# Nanobody mutations against a Spartobacteria VapC ribonuclease

On ribonuclease VapC from Spartobacteria, this nanobody covers two helical stretches and the loops that follow them, a surface of hydrophobic side chains mixed with glutamates. All structures and binding outcomes here come from computational prediction and are not measurements.

Target sequence: MAILVDTGALELLRRRSKRIETLAVRYFPPVICSHVAAEFLYGQALAKVSATAAMTAREFLESFEILQPGIQTSSIYARLRVELKERGVTLPDPDYWIAAHAIEERLPLATTDRHFEMISELDLHLLKP

Starting nanobody: QVQLQESGGGLVQAGGSLRLSCAASGGTGRIIDMGWFRQAPGKEREFVAASSRHGIITYYADSVRGRFTISRDNAKNTVYLEMNSLKPEDTAVYYCAALVKREDSNSVSGRIDFWGQGTQVTVSS

A model of the two together, with the target as the first chain:
């Protein structure tokens, strides 16, 4: 019924990795959030890719519905961050947003990032890079 | 609203080929994915293949990979399914499907937004 993919899983999908393709078919369609799109585009900009390559990257992102945060997403973000802080855990900031989107929309999450194991309420599909 | 019209179904012998077409009309600029699902009698509807906007990503169920090819002509708002090496197990009603970009960007439906009426594919042995 849809699957949220983070930046690592998105790169695997771009490279046609079989494991993420199997998940994307099983839970069709794969979706991303704004933070994942931003991380992907940042990597393109840092690599100083050609104008043609940048256009191709943008067209690739247009293959996905892009979730944008709202007040409920922000409320879940805040709860997660407090809960993990109380356990002495701090994640990269985009990870809280990605998790919040998955929780809000009740989506499975495909990721290469083991940090998400710290958030037990996620339906997590951990992929190897 | 988006409307989907399938064509190209029919009766074919095992080992044969068919090409399905699905033309979209109405609000087509919002379409992200177009693809195909199928339903055999007494079974749940299952994913067959899909093509992303621009055709950059194609998805195939394992049961059809290597035999079926999906393609998309955005100028015609049409998706095609070329089915080769057909088997009796491929017998089903094939439904065209479209996902559209939601106007309310705060949620994902997780559901296919639009369906065609279906076209029968029958593969005899």
């Amino acid at each position: 019924m849809a699957i949220l993919v983070d930046t690592g899983a998105l790169e695997l999908l771009r490279r046609r990795s079989k494991r993420i393709e199997t998940l994307a078919v099983r839970y069709f369609p794969p979706v991303i959030c704004s933070h994942v799109a931003a991380e992907f585009l940042y990597g393109q900009a840092l690599a100083k890719v050609s104008a043609t390559a940048a256009m191709t990257a943008r067209e690739f992102l247009e293959s996905f519905e892009i979730l944008q945060p709202g007040i409920q997403t922000s409320s879940i973000y805040a709860r997660l961050r407090v809960e993990l802080k109380e356990r002495g855990v701090t994640l990269p900031d985009p990870d809280y947003w990605i998790a919040a989107h998955a929780i809000e929309e009740r989506l499975p999450l495909a990721t290469t990032d083991r940090h998400f194991e710290m958030i037990s309420e996620l339906d997590l599909h951990l992929l190897k890079p | 609203q988006v409307q989907l019209q399938e064509s190209g179904g029919g009766l074919v012998q095992a080992g044969g080929s068919l090409r399905l077409s699905c033309a979209a009309s109405g609000g087509t600029g919002r379409i992200i994915d177009m693809g195909w699902f199928r339903q055999a009698p007494g079974k749940e509807r299952e994913f067959v293949a899909a093509s992303s906007r621009h055709g950059i990503i194609t998805y195939y169920a394992d049961s059809v990979r290597g035999r079926f090819t999906i393609s998309r002509d955005n100028a015609k708002n049409t998706v095609y399914l070329e089915m080769n090496s057909l088997k009796p197990e491929d017998t089903a009603v094939y439904y065209c499907a479209a996902l559209v970009k939601r106007e309310d960007s705060n949620s994902v439906s997780g559901r296919i937004d639009f369906w065609g009426q279906g076209t029968q594919v029958t593969v005899s042995s």

Numbering runs sequentially along each chain, without an antibody scheme. At the start, the binder's Asp33, Phe47, Ala50 and Tyr59 gather around the target's Phe28. CDR2 also lies along the target from Glu59 to Phe64, while CDR3 reaches its Pro29, Val31 and Leu67. Each mutant is compared with the parent sequence, the best design up to that point.

## 1. Positions 33 and 107

With serine in place of Asp33 and asparagine in place of Ser107, predicted binding is much weaker. In the parent, Asp33 of CDR1 rests against the target's Phe28, and Ser107 of CDR3 grazes its Glu65, Leu67 and Glu105. The mutant yields no reliable complex, so neither mutation can be singled out.

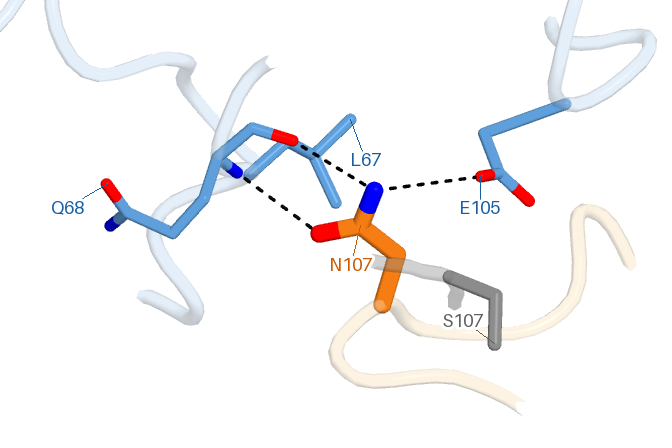
Asparagine in place of Ser107 near target Leu67, Gln68 and Glu105, with the old side chain gray, the new one orange and the target's residues blue. Dashes in these pictures mark polar contacts in a single prediction; the text follows the consensus of the predictions, so the two can differ.

## 2. Positions 33 and 52

Serine in place of Asp33, now with glycine in place of Ser52, gives far lower predicted affinity. Ser52 in CDR2 hydrogen-bonds to the target's Ser63, and glycine has no hydroxyl to offer. Again the model cannot place the binder reliably. The shared serine at 33 may be too short to cover the target's Phe28, but it is never tested alone.

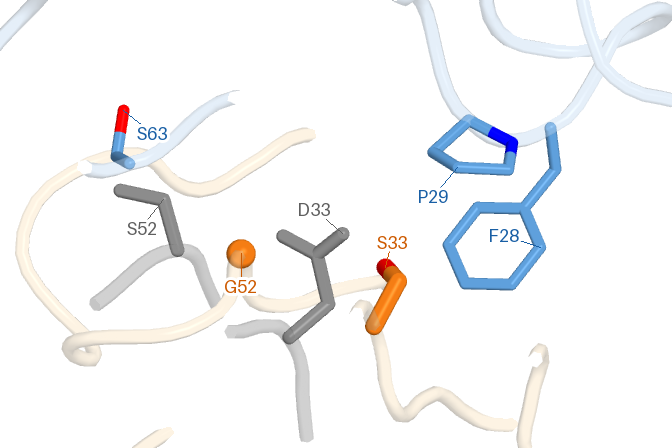
Serine in place of Asp33 and glycine in place of Ser52, by target Phe28, Pro29 and Ser63.

## 3. Position 102

Alanine in place of Arg102 leaves predicted binding essentially unchanged. Either side chain only brushes the target's Glu65, suggesting that this CDR3 arginine contributes little in this parent. The binder's Val108 picks up a contact with target Glu105, but the mutation is not kept.

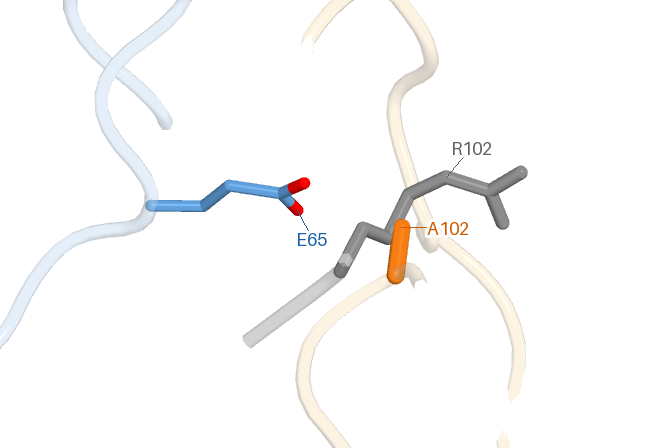
Alanine in place of Arg102, near target Glu65.

## 4. Positions 54 and 112

This mutant carries tyrosine in place of His54 and tryptophan in place of Ile112, and its predicted affinity is lower. Tyrosine still lies against the target's Glu59 and Glu62 but lacks histidine's hydrogen bond to the latter. Tryptophan leans on target Phe28, which isoleucine hardly reached. Meanwhile the binder's Phe47 loses that ring and its Ser52 loses the bond to target Ser63. The added bulk may displace better contacts than it makes.

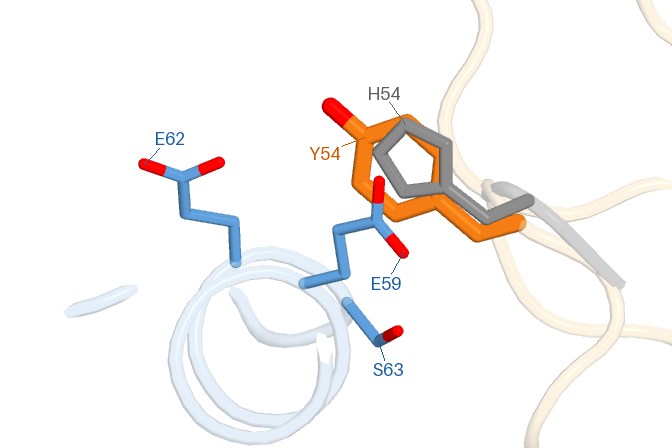
Tyrosine in place of His54, beside target Glu59, Glu62 and Ser63.

## 5. Positions 50 and 107

Predicted binding is far weaker with isoleucine in place of Ala50 and lysine in place of Ser107. No dependable complex emerges, although lysine might seem suited to the target's nearby glutamates. Ala50 in CDR2 sits directly against target Phe28, where a branched side chain may not fit.

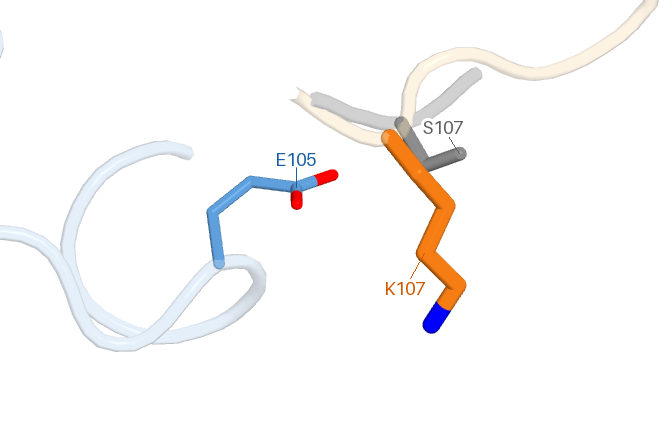
Lysine in place of Ser107, near target Glu105.

## 6. Positions 59 and 107

Histidine in place of Tyr59 and glutamate in place of Ser107 make predicted affinity much lower. The binder's position becomes uncertain. Its CDR2 tyrosine spans the target's Ala24, Phe28 and Pro30, a hydrophobic patch that the smaller, more polar histidine may cover poorly. Every replacement of Ser107 comes with a second mutation, so its own role is unresolved.

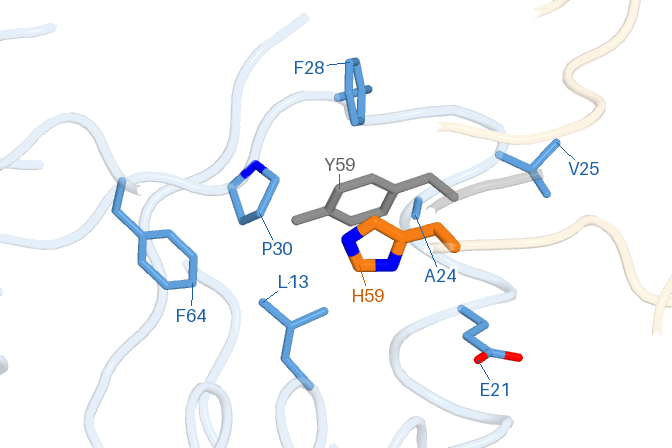
Histidine in place of Tyr59, with target residues including Ala24, Val25, Phe28 and Pro30.

## 7. Positions 110 and 111

With tyrosine in place of Gly110 and valine in place of Arg111, predicted binding weakens. Both original CDR3 residues just skim the target's N-terminus. Tyrosine contacts target Ala2, Glu105 and Leu107 and forms a backbone-to-backbone hydrogen bond with Met1, while valine makes no lasting contact. These added contacts do not explain the decline.

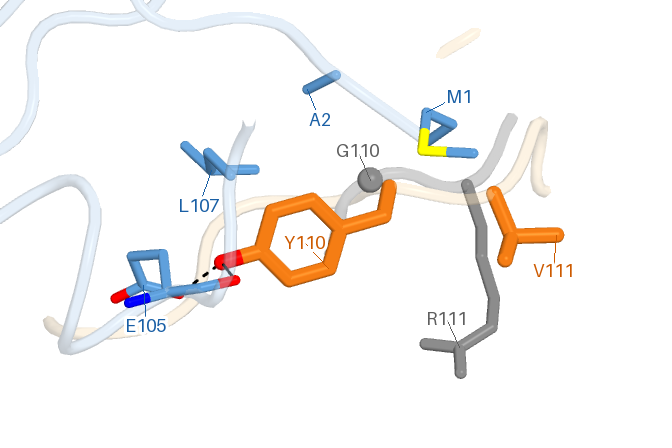
Tyrosine in place of Gly110 and valine in place of Arg111, near target Met1, Ala2, Glu105 and Leu107.

## 8. Position 50

Leucine in place of Ala50 sharply lowers predicted affinity. This mutation alone is enough to leave the model without a credible complex. Together with the isoleucine mutant, it suggests that the space against the target's Phe28 fits a methyl group but not a bulky side chain, even a hydrophobic one.

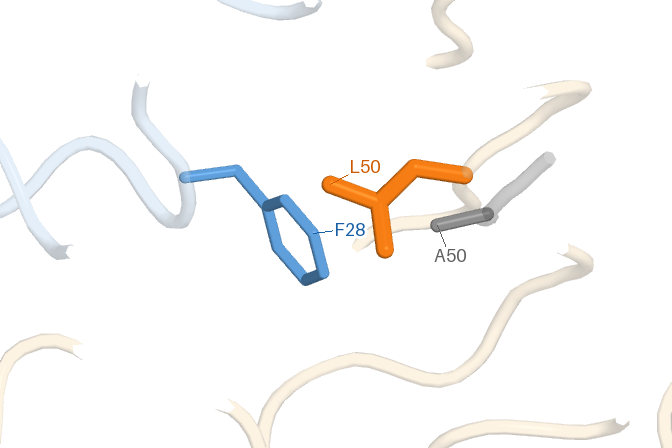
Leucine in place of Ala50, against target Phe28.

## 9. Position 58

Predicted affinity stays about level with aspartate in place of Thr58. Threonine, in CDR2, scarcely meets the target's Arg16, whereas the new residue hydrogen-bonds to it through the binder's backbone. The bond from binder Ser52 to target Ser63 disappears, perhaps cancelling the gain. The parent sequence stands.

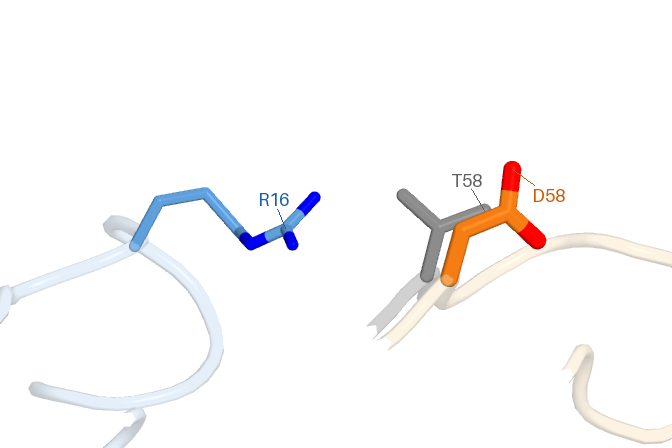
Aspartate in place of Thr58, near target Arg16.

## 10. Position 58

Isoleucine in place of Thr58 gives weaker predicted binding. Contact with the target's Arg16 remains marginal and offers no explanation. Since aspartate is tolerated, this position at the edge of the interface may prefer a polar side chain.

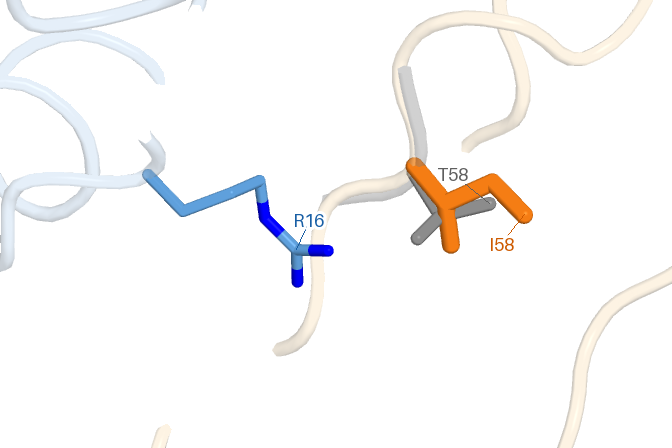
Isoleucine in place of Thr58, near target Arg16.

## 11. Positions 57 and 108

Serine in place of Ile57, with asparagine in place of Val108, lowers predicted affinity. Isoleucine in CDR2 nestles against the target's Phe60 and Phe64, and valine in CDR3 against its Val31 and Leu67. Serine keeps only glancing contacts and asparagine none that persist. The binder's Ser109 gains a hydrogen bond to target Glu65, but its Ser52 loses one to Ser63. The lost hydrophobic packing is a plausible cause.

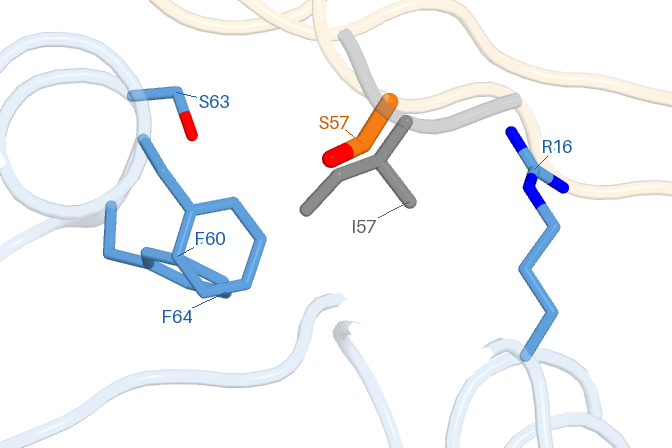
Serine in place of Ile57, near target Arg16, Phe60, Ser63 and Phe64.

## 12. Positions 57 and 105

For threonine in place of Ile57 and histidine in place of Ser105, predicted binding is weaker. Binder position 105 has no stable contact before or after. Threonine gives up the target's Phe60 and Phe64 and hydrogen-bonds to its Ser63, while the binder's Ser52 loses that bond. Both mutants at 57 also pull binder His54 off target Glu59, suggesting that isoleucine helps seat CDR2.

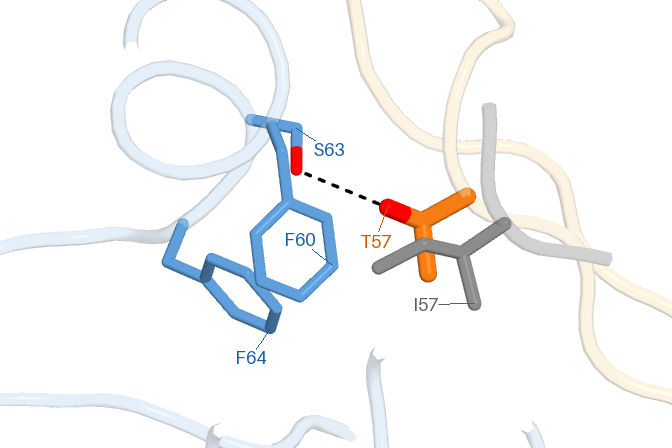
Threonine in place of Ile57, beside target Phe60, Ser63 and Phe64.

## 13. Positions 59 and 108

Threonine in place of Tyr59 and proline in place of Val108 bring a large drop in predicted affinity. The model finds no convincing arrangement. Threonine removes the ring that lay on the target's Ala24, Phe28 and Pro30, and proline may bend CDR3 away from its Val31 and Leu67. Either could be responsible.

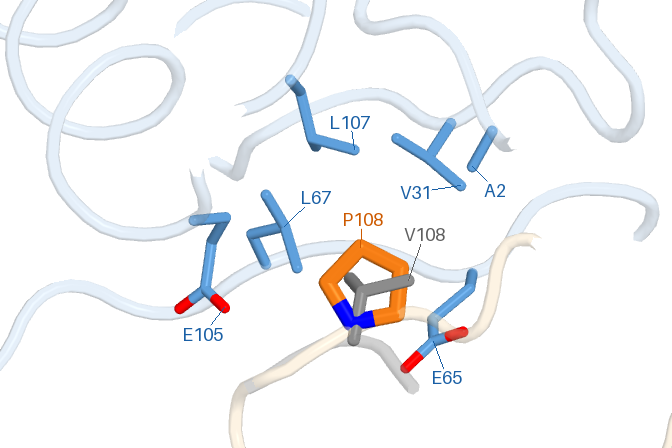
Proline in place of Val108, with target residues including Val31, Glu65 and Leu67.

## 14. Positions 33 and 99

With histidine in place of Asp33 and tyrosine in place of Leu99, predicted binding is stronger. Histidine keeps the contact with the target's Phe28, adds Pro29 and hydrogen-bonds to the backbone of Ser63. Tyrosine, in CDR3, retains leucine's contact with target Pro29 and reaches Glu65 with a hydrogen bond. Both rings combine a packing face with a polar group, which seems to suit this mixed surface, though their effects cannot be separated. This mutant becomes the parent sequence.

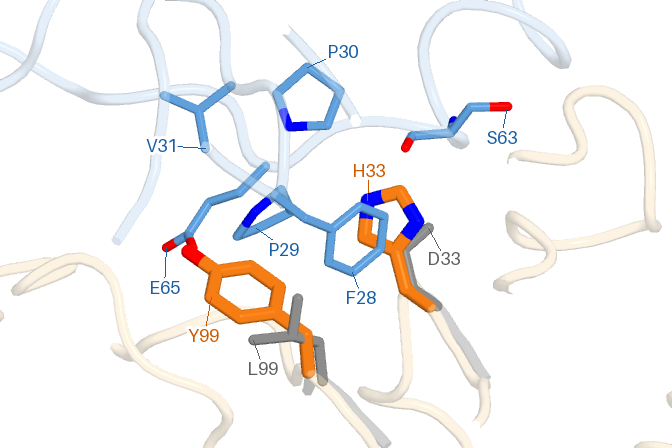
Histidine in place of Asp33 and tyrosine in place of Leu99, with target residues including Phe28, Pro29, Ser63 and Glu65.

## 15. Position 109

Leucine in place of Ser109 raises predicted affinity. Serine only skirts the target's Glu105, while leucine settles against its Leu67, Glu105 and Leu107. Elsewhere in CDR3, Lys101 now meets target Glu65 and Arg102 forms a salt bridge with target Glu105. Covering this hydrophobic patch probably anchors the loop. The leucine is carried into the parent sequence.

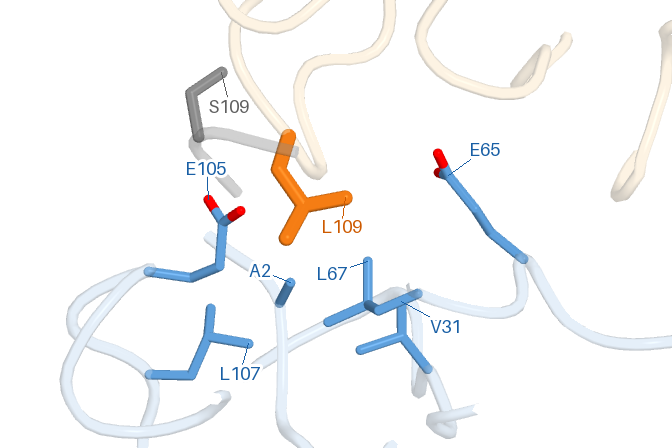
Leucine in place of Ser109, with target residues including Leu67, Glu105 and Leu107.

## 16. Positions 109 and 110

Predicted binding is weaker with phenylalanine in place of Leu109 and proline in place of Gly110. Phenylalanine keeps the target's Leu67 and Leu107 and spreads to Ala2, Val31 and Glu65, but leaves Glu105. Proline rests on target Met1, which glycine only grazed. The ring may fit less well, or CDR3 may need glycine's flexibility, which would also account for the mutant with tyrosine at 110.

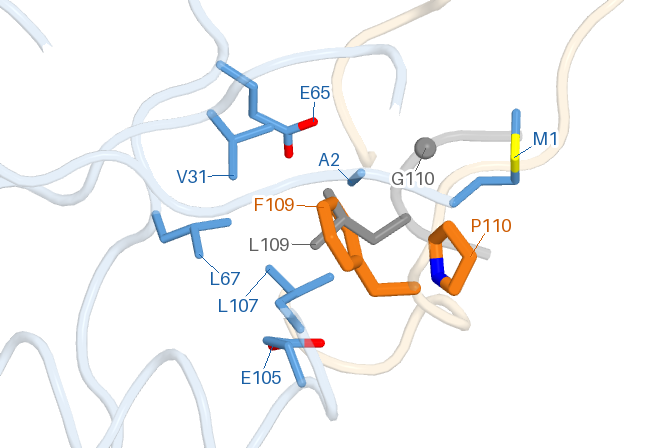
Phenylalanine in place of Leu109 and proline in place of Gly110, with target residues including Met1, Val31, Leu67 and Leu107.

## The resulting design

The best design is mutant 15, with histidine in place of Asp33, tyrosine in place of Leu99 and leucine in place of Ser109. Its predicted binding is much stronger than that of the starting nanobody, and its interface is modelled with confidence.

Final nanobody: QVQLQESGGGLVQAGGSLRLSCAASGGTGRIIHMGWFRQAPGKEREFVAASSRHGIITYYADSVRGRFTISRDNAKNTVYLEMNSLKPEDTAVYYCAAYVKREDSNSVLGRIDFWGQGTQVTVSS

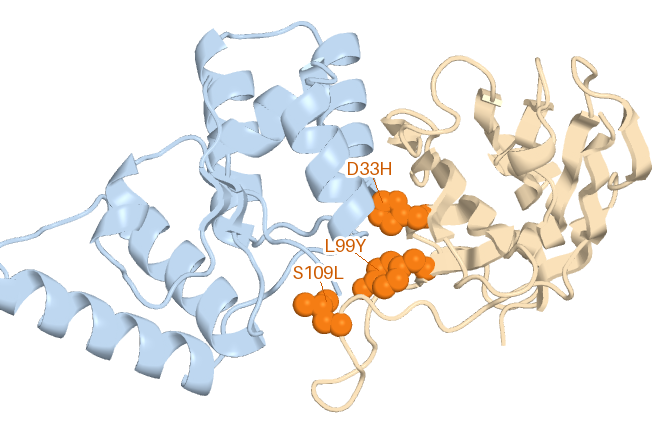
The whole final complex, with target Phe28 and its neighbours part of the pale blue chain, the binder pale orange and the three mutated side chains as orange spheres.

## What this target wants from a binder

The predictions favor a close fit around the target's Phe28, with a small alanine at binder position 50 flanked by His33, Phe47 and Tyr59. They favor hydrophobic isoleucine at 57 against the target's Phe60 and Phe64, and leucine at 109 against its Leu67 and Leu107. Polar groups complete the modelled interface: binder Ser52 and His33 bond to target Ser63, His54 to Glu62, Tyr99 to Glu65, Arg102 to Glu105 and framework Arg65 to Glu21.

The clearest things to avoid are bulk at binder position 50 and isoleucine at 58. Evidence from paired mutations also argues, less firmly, against serine at 33, small polar residues at 57 and replacing Tyr59 or Gly110. Extra contacts alone do not ensure higher predicted affinity, particularly when existing ones are lost.